Designing a nanobody against HptB

The target is the histidine phosphotransfer protein HptB from Marinagarivorans.

Target sequence: MESVNLGVLAELKELLAEGFEVLVERFILDGQARIDKMQEALSAGSAEVLYAEAHGLKGSSRNVGANLLADYCGQLEAMGHAQNLAGAEPIFSAVVKEFSAVCQALQDFSVA

Starting nanobody, numbered sequentially along its chain: EVQLVESGGGLVQAGGSLRLSCVASGITSISSWMAWYRQPPGNERDWVATIGKGYIVYADSVKGRFTVSRDNAKNTLYLQMNSLEPEDTATYYCWDLRRKIWGQGTLVTVSS

Predicted complex (target, then binder):
């Protein structure tokens, strides 16, 4: 599965022109902040914070065509909603790995 | 201008160790989000690890053998590589996700 839907990116780049790079930069900055807060939430046992941050990154991921990342975020979101964080660590690790892959794909697409 | 320079690569026999450095210049402190990637000969870049704010996540293939650390006073990110295997042979890159800059890479060759 591709980390990012290239068709979505092509449509966004055509629509936004120079604004596409701003979208990519905002996605990266906002995503980093949300993931940091997810880790803090896991360490503190805060299901409410995990829910909110995972929900936010899920939406941002879908907007850039990052469906696998959105799926991992949706799993953390569901765990936060259920107030049951058992087993969240491997899913959080998958989010970090997939977010890194998404950022690389976005950067590569911007250069191409 | 921000630049990343990797060093510490070389030829090592299987089972050996190497410590890679990634020195950042042109900034007062390295980004809180940094990553290590590697590119085996003739292959795509593979994710190795990401260091975020207060945590580190590793690829399964290096977990337990590689350790990321940083020295903010020296603007340096480290990768300690132990129990090296021939499949660890690659050019290793550090990546500043926020600034979207890669280092030039340092070659690690692990002989059997």

All structures and binding changes described here come from a computed prediction of each variant's interface, and none has been measured.

Introducing W33Q/K53S into the starting nanobody, the first reference, is predicted to lower binding sharply. W33, in CDR1, lies against target Q32, I35, D36 and F99 and hydrogen bonds to D36. Glutamine reaches only Q32, bonding to its backbone. In CDR2, serine gives up the hold that K53 has on target D36, and binder Y55 also loses its bond to that aspartate. Either substitution could be responsible, and neither is kept.

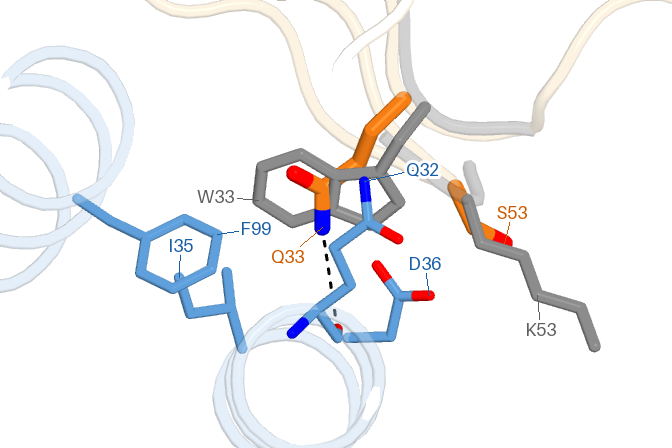
W33Q/K53S near target Q32, I35, D36 and F99, with old side chains in gray, new ones in orange and target residues in blue. In every panel, a dashed line is a polar contact in that particular model; the description keeps to bonds found in a majority of the models.

Here W33Q alone greatly lowers predicted binding, so the loss does not require K53S. Position 33 again lets go of target I35 and F99, and the hydrogen bonds to D36 from W33, Y55 and the K53 backbone all disappear. In this setting, glutamine seems to replace neither the nonpolar surface of tryptophan nor its polar link to D36.

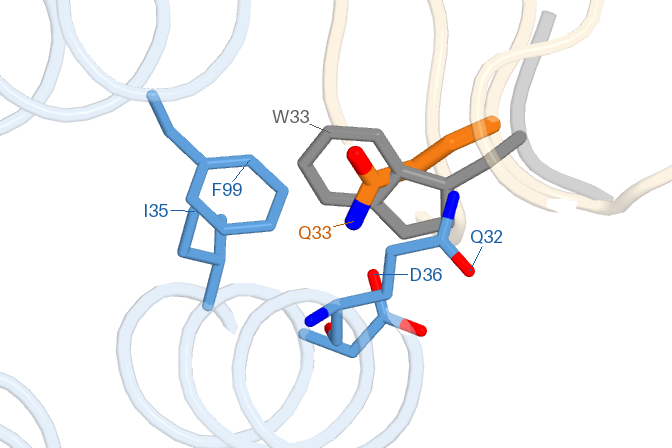
W33Q beside target Q32, I35, D36 and F99.

The Y55G variant shows much weaker predicted binding. In the reference, this CDR2 tyrosine rests against target D36, Q39 and F92 and hydrogen bonds to D36. The variant cannot be placed reliably on the target, so its contacts are unknown. Removing the whole side chain probably leaves that patch uncovered, and glycine may also loosen the loop.

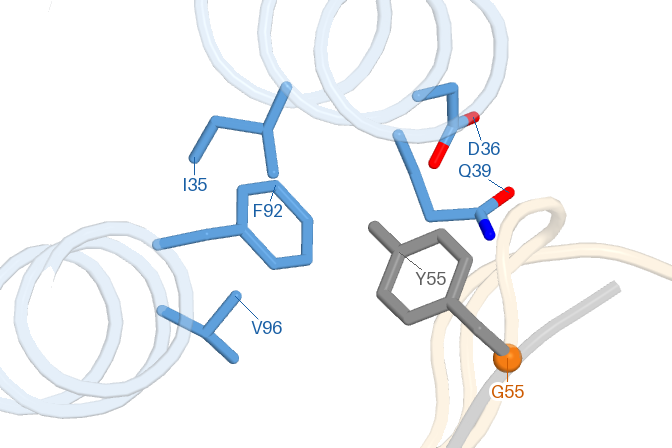
Y55G laid onto the reference pose, with target I35, D36, Q39, F92 and V96.

Introducing W33N/G52T/K53R is expected to reduce binding severely. All three binder positions lie near target D36, which W33 and the K53 backbone bond to and G52 just grazes. No dependable complex emerges. Asparagine may be too short to reach target I35 and F99, and threonine adds a branched side chain where there was none, but the effects cannot be separated.

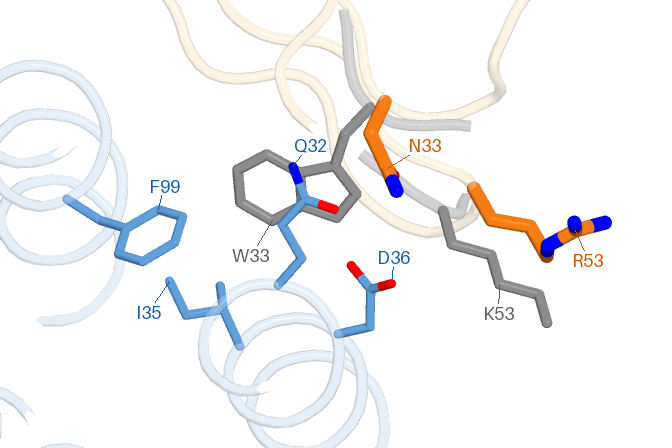
W33N and K53R overlaid on the reference pose, near target Q32, I35, D36 and F99.

Here W33M raises predicted binding. Methionine gives up the tryptophan's hydrogen bond to target D36 but keeps the packing against Q32, I35 and F99. Binder Y55 retains its own bond to D36 and gains contact with target I35 and V96, while framework Y37 now meets target Q104. A slender, flexible nonpolar chain apparently covers this hydrophobic patch while letting its neighbors settle closer. This design becomes the reference.

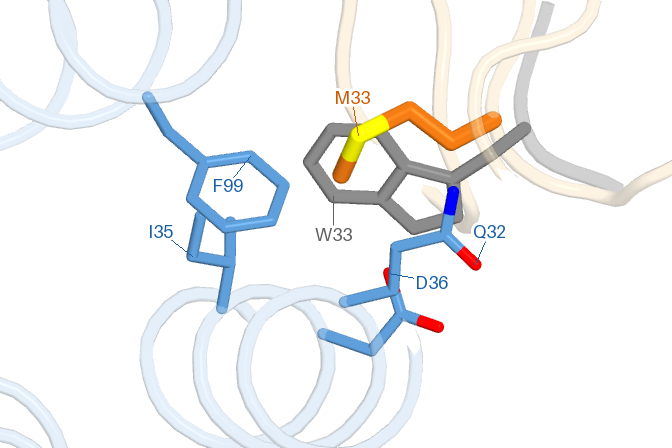
W33M with target Q32, I35, D36 and F99.

The G54I variant shows a large drop in predicted binding. The CDR2 glycine only brushes target Q39, whereas isoleucine packs against it, and binder K53 stops packing against target D36. These small contact changes do not explain so large a loss. One possibility is that the turn needs a backbone shape that glycine adopts more easily than a branched residue.

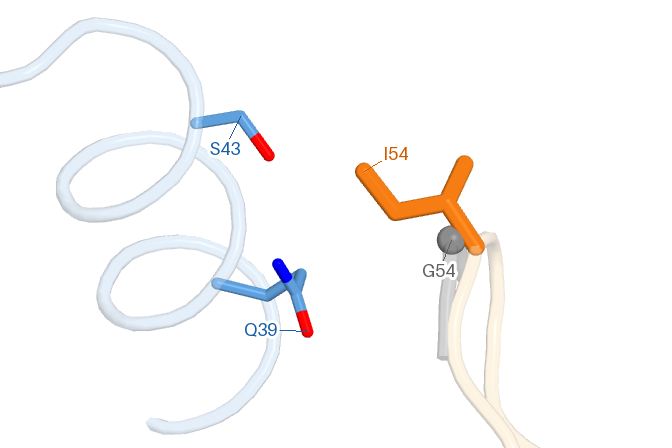
G54I next to target Q39 and S43.

Introducing M33F/K53R is predicted to weaken binding greatly. In the reference, M33 fits against target Q32, I35 and F99, while K53 touches D36 and forms a salt bridge with target E40. The substitutions preserve nonpolar character and positive charge, yet the variant has no reliable placement. The shape of the rigid ring or the larger arginine may be at fault.

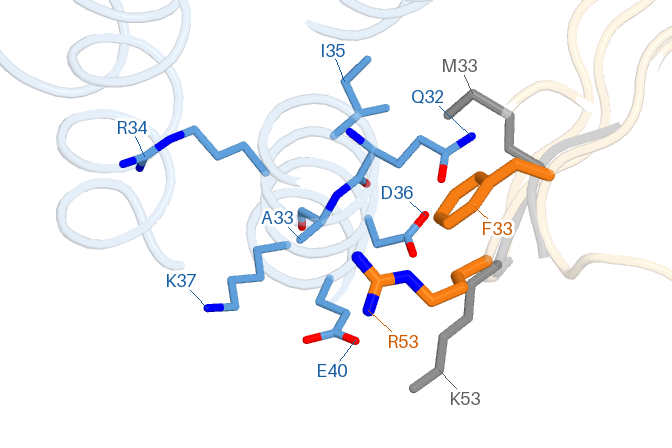
M33F/K53R laid onto the reference pose, among target residues including Q32, I35, D36 and E40.

Here S32E lowers predicted binding. Binder S32, in CDR1, sits at the edge of contact with target D36, and the glutamate finds no lasting partner. Bringing a negative charge near an aspartate may be unfavorable, although the contacts themselves offer little explanation. The reference still carries only W33M.

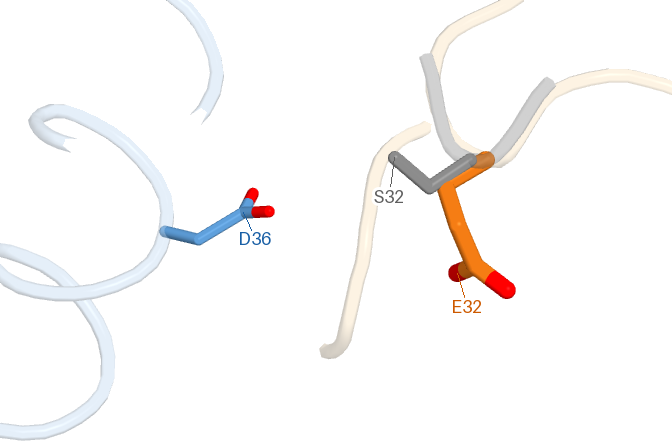
S32E near target D36.

The Y55S/L97N/K100F variant shows strongly reduced predicted binding. Binder Y55 covers target I35, Q39, F92 and V96 and bonds to D36. In CDR3, L97 lies on target F99, S100 and C103, and K100 meets target I28 and Q107. The variant's position on the target is uncertain. Small polar residues at 55 and 97 plausibly strip packing from separate patches, and the lost charge at 100 may add to the cost.

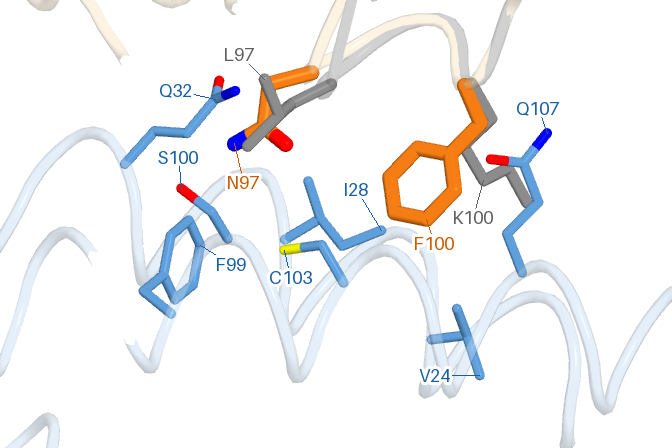
K100F and L97N overlaid on the reference pose, with target residues including I28, F99, S100, C103 and Q107.

Introducing M33Q/Y55W is predicted to raise binding. W55 keeps the tyrosine's contacts with target I35, Q39 and V96 and, with its indole NH available as a donor, still bonds to D36. Target F92 now meets binder V57 instead. Q33 loses the packing on I35 and F99 but hydrogen bonds to both the target Q32 backbone and D36. Elsewhere, binder Y37 replaces T50 in bonding to target S100, and CDR3 loses some contact with Q107 and C103.

Glutamine at 33 fares poorly beside Y55, where neither residue bonds to D36, whereas here both do. Its value therefore seems to depend on its neighbor. Both substitutions pass into the new reference.

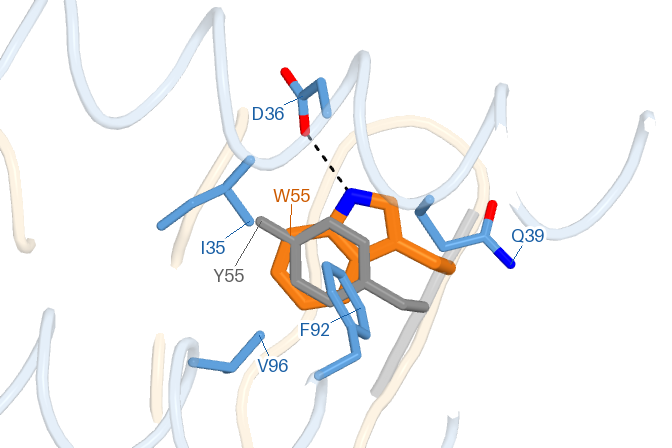
Y55W against target I35, D36, Q39, F92 and V96.

Here Q33S/W55Q sharply lowers predicted binding. The reference residues both bond to target D36, and W55 also covers I35 and V96. The replacements can form hydrogen bonds in principle, but no trustworthy complex results. Serine probably lacks the reach, and glutamine lacks the broad nonpolar face of an indole.

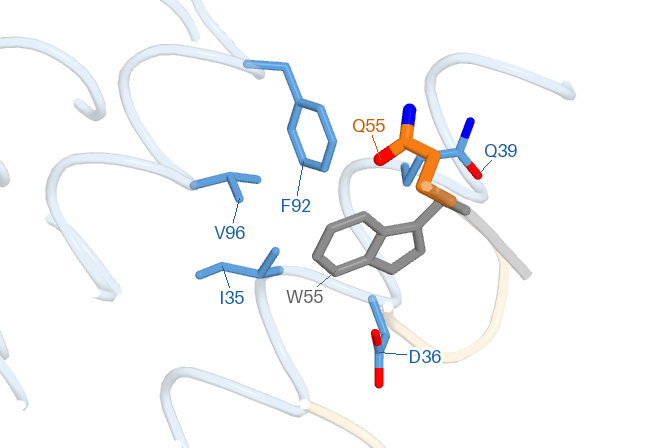
W55Q laid onto the reference pose, with target I35, D36, Q39, F92 and V96.

The G52Q/L97F/R98H variant shows far weaker predicted binding. In the reference, G52 lies just within reach of target D36, L97 contacts target F99 and S100, and R98 leans on target L29. The design adds bulk in both CDR2 and CDR3 and largely removes a positive charge. With no reliable structure, the loss cannot be assigned to any one substitution.

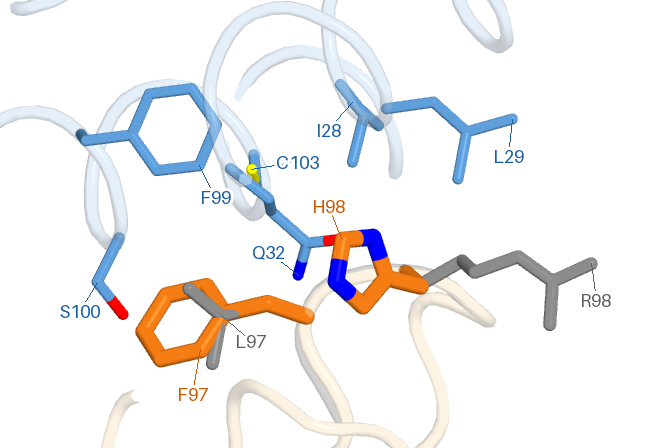
L97F and R98H overlaid on the reference pose, near target residues including L29, F99, S100 and C103.

Introducing T50M/W95R/L97V is expected to cut binding heavily. Binder T50 touches target V96, W95 lies along target C103, Q104 and Q107, and L97 covers target F99 and S100, so all three face one helix. The variant finds no convincing placement. A longer chain at 50, a charge at 95 and a shorter chain at 97 may together spoil the fit along that helix.

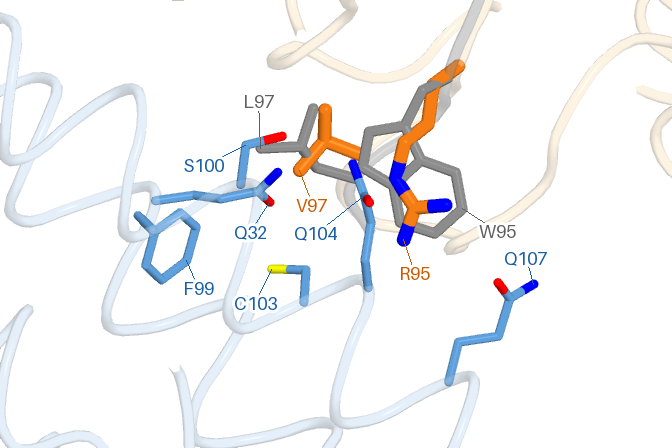
W95R and L97V laid onto the reference pose, with target Q32, F99, S100, C103, Q104 and Q107.

Here Q33M/L97F/K100R raises predicted binding. M33 trades the glutamine's hydrogen bonds for renewed packing on target I35 and F99. F97 keeps the leucine's contacts with target F99 and S100 and extends to C103, which binder W95 gives up. R100 retains the lysine's packing on target I28 and Q107, forms a salt bridge with E21, and hydrogen bonds to Q107 and S110. Binder W55 also gains target F92, and T50 regains its bond to target S100.

Arginine's broad guanidinium group can serve several polar partners at once, which probably suits this edge of the site, while methionine and phenylalanine suit the nonpolar center. No single substitution can take the credit, and all three enter the reference. Evidently L97F can be accommodated, despite its presence in an earlier unfavorable design.

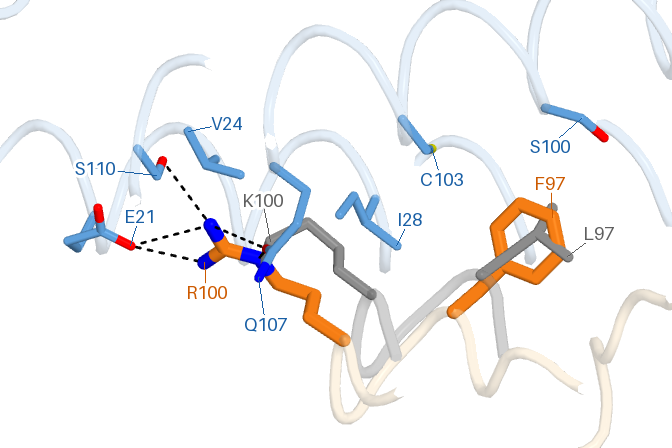
K100R and L97F with target E21, V24, I28, S100, C103, Q107 and S110.

The M33L/G52N/R100L variant shows greatly reduced predicted binding. L33 touches target Q32 but misses I35 and F99, suggesting that nonpolar character alone does not reproduce methionine's fit. L100 keeps only target I28, losing the polar links to E21, Q107 and S110. N52 gains a hydrogen bond to target D36, but binder K53 loses its hold on the same residue. The new bond does not appear to offset these combined losses.

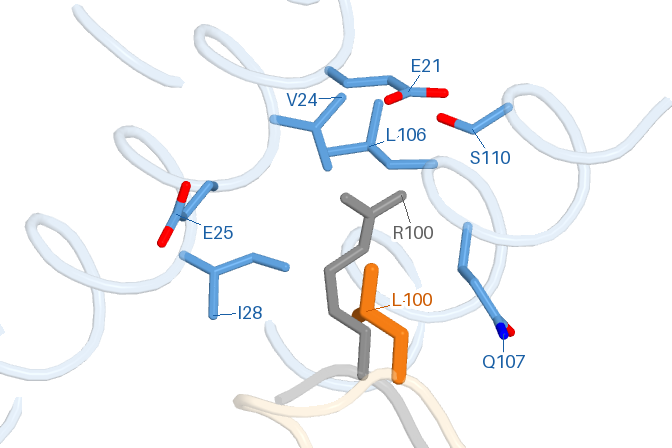
R100L among target residues including E21, I28, Q107 and S110.

Introducing K53R is predicted to leave binding about the same. Like lysine, arginine rests against target D36 and bonds to it through the backbone, which probably explains the tolerance. This hints that the accompanying substitutions drive the losses in the earlier designs containing K53R, although their backgrounds differ. The reference keeps K53.

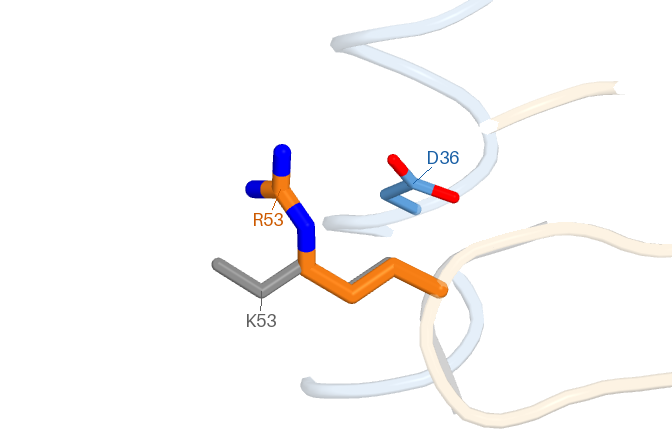
K53R beside target D36.

Here W55F/F97L lowers predicted binding steeply. F55 still covers target I35, Q39, F92 and V96, but its ring has no donor for D36, and the binder K53 backbone loses its bond to D36 too. L97 keeps target F99 and C103 but no longer meets S100. Because leucine serves at 97 in earlier references, the lost bonds to D36 are an attractive explanation, though this pair does not isolate them.

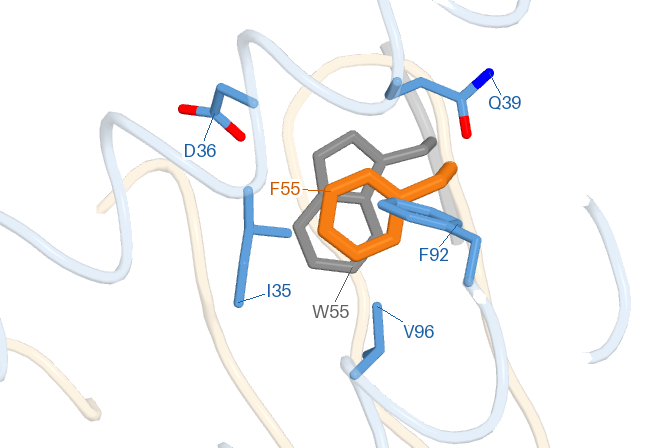
W55F with target I35, D36, Q39, F92 and V96.

The T50D/G52Y variant shows much poorer predicted binding. In the reference, T50 touches target V96 and bonds to S100, while G52 sits close to target D36. The variant yields no dependable structure. Aspartate would bring a charge against a nonpolar residue, and tyrosine may crowd the loop. Every design that replaces G52 fares badly, though always in the company of other substitutions.

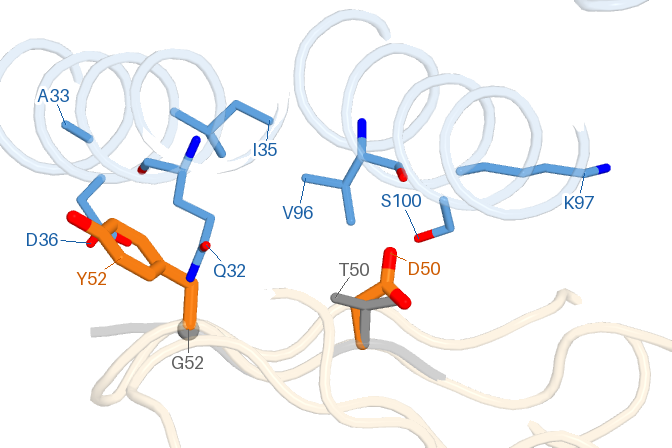
G52Y and T50D overlaid on the reference pose, near target residues including I35, D36, V96 and S100.

Introducing T50K/W55Y/R100K is predicted to lower binding by a wide margin, and the variant's position on the target is unresolved. The substitutions alter the contacts with target V96 and S100, the patch around D36, and the site of the E21 salt bridge, respectively. Binder Y55 and K100 both occur in earlier references, so suspicion falls on the long, charged lysine at 50, although it is not tested alone.

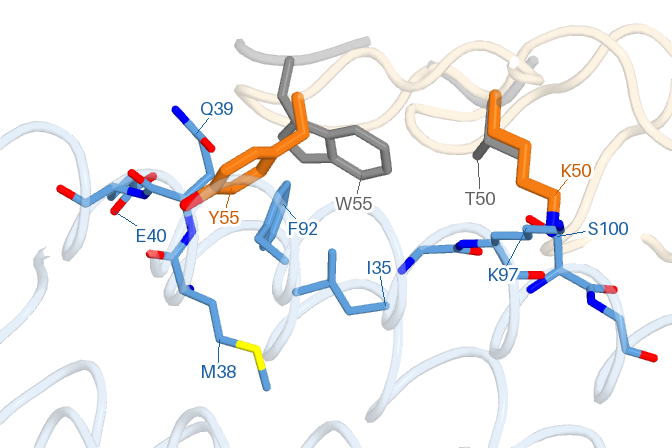
W55Y and T50K laid onto the reference pose, with target residues including I35, Q39, F92, V96 and S100.

The best design overall is the reference established by Q33M/L97F/K100R, which differs from the starting nanobody by W33M/Y55W/L97F/K100R. Its predicted binding is far better than that of the start, and its interface is modelled with confidence.

Final sequence: EVQLVESGGGLVQAGGSLRLSCVASGITSISSMMAWYRQPPGNERDWVATIGKGWIVYADSVKGRFTVSRDNAKNTLYLQMNSLEPEDTATYYCWDFRRRIWGQGTLVTVSS

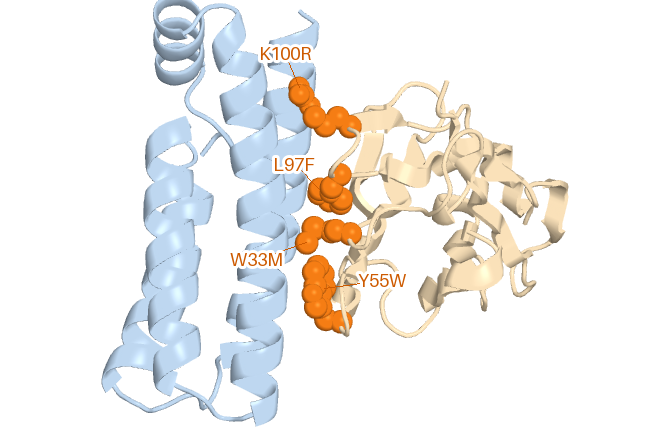
The final complex, with the target in pale blue, the binder in pale orange and side chains that differ from the start as orange spheres.

The predictions favor a binder that covers the nonpolar surface of these HptB helices and satisfies the polar residues around it. At binder position 55, they favor an aromatic ring with a hydrogen bond donor, such as tryptophan, which covers target I35, F92 and V96 while bonding to D36. At 33, flexible methionine reaches target I35 and F99, and glutamine does well only alongside W55. In CDR3, the best combination places phenylalanine at 97 against target F99, S100 and C103, and arginine at 100 among target E21, Q107 and S110. Binder T50 supports the interface at target V96 and S100, and either lysine or arginine at 53 preserves the backbone bond to D36.

The predictions disfavor small or nonaromatic residues at 55, isoleucine in place of G54, glutamate at binder position 32, and changes that leave target D36 without its bonds from CDR2. Less certainly, since the evidence comes from combined substitutions, they also argue against adding a side chain at 52 or placing a long or charged one at 50.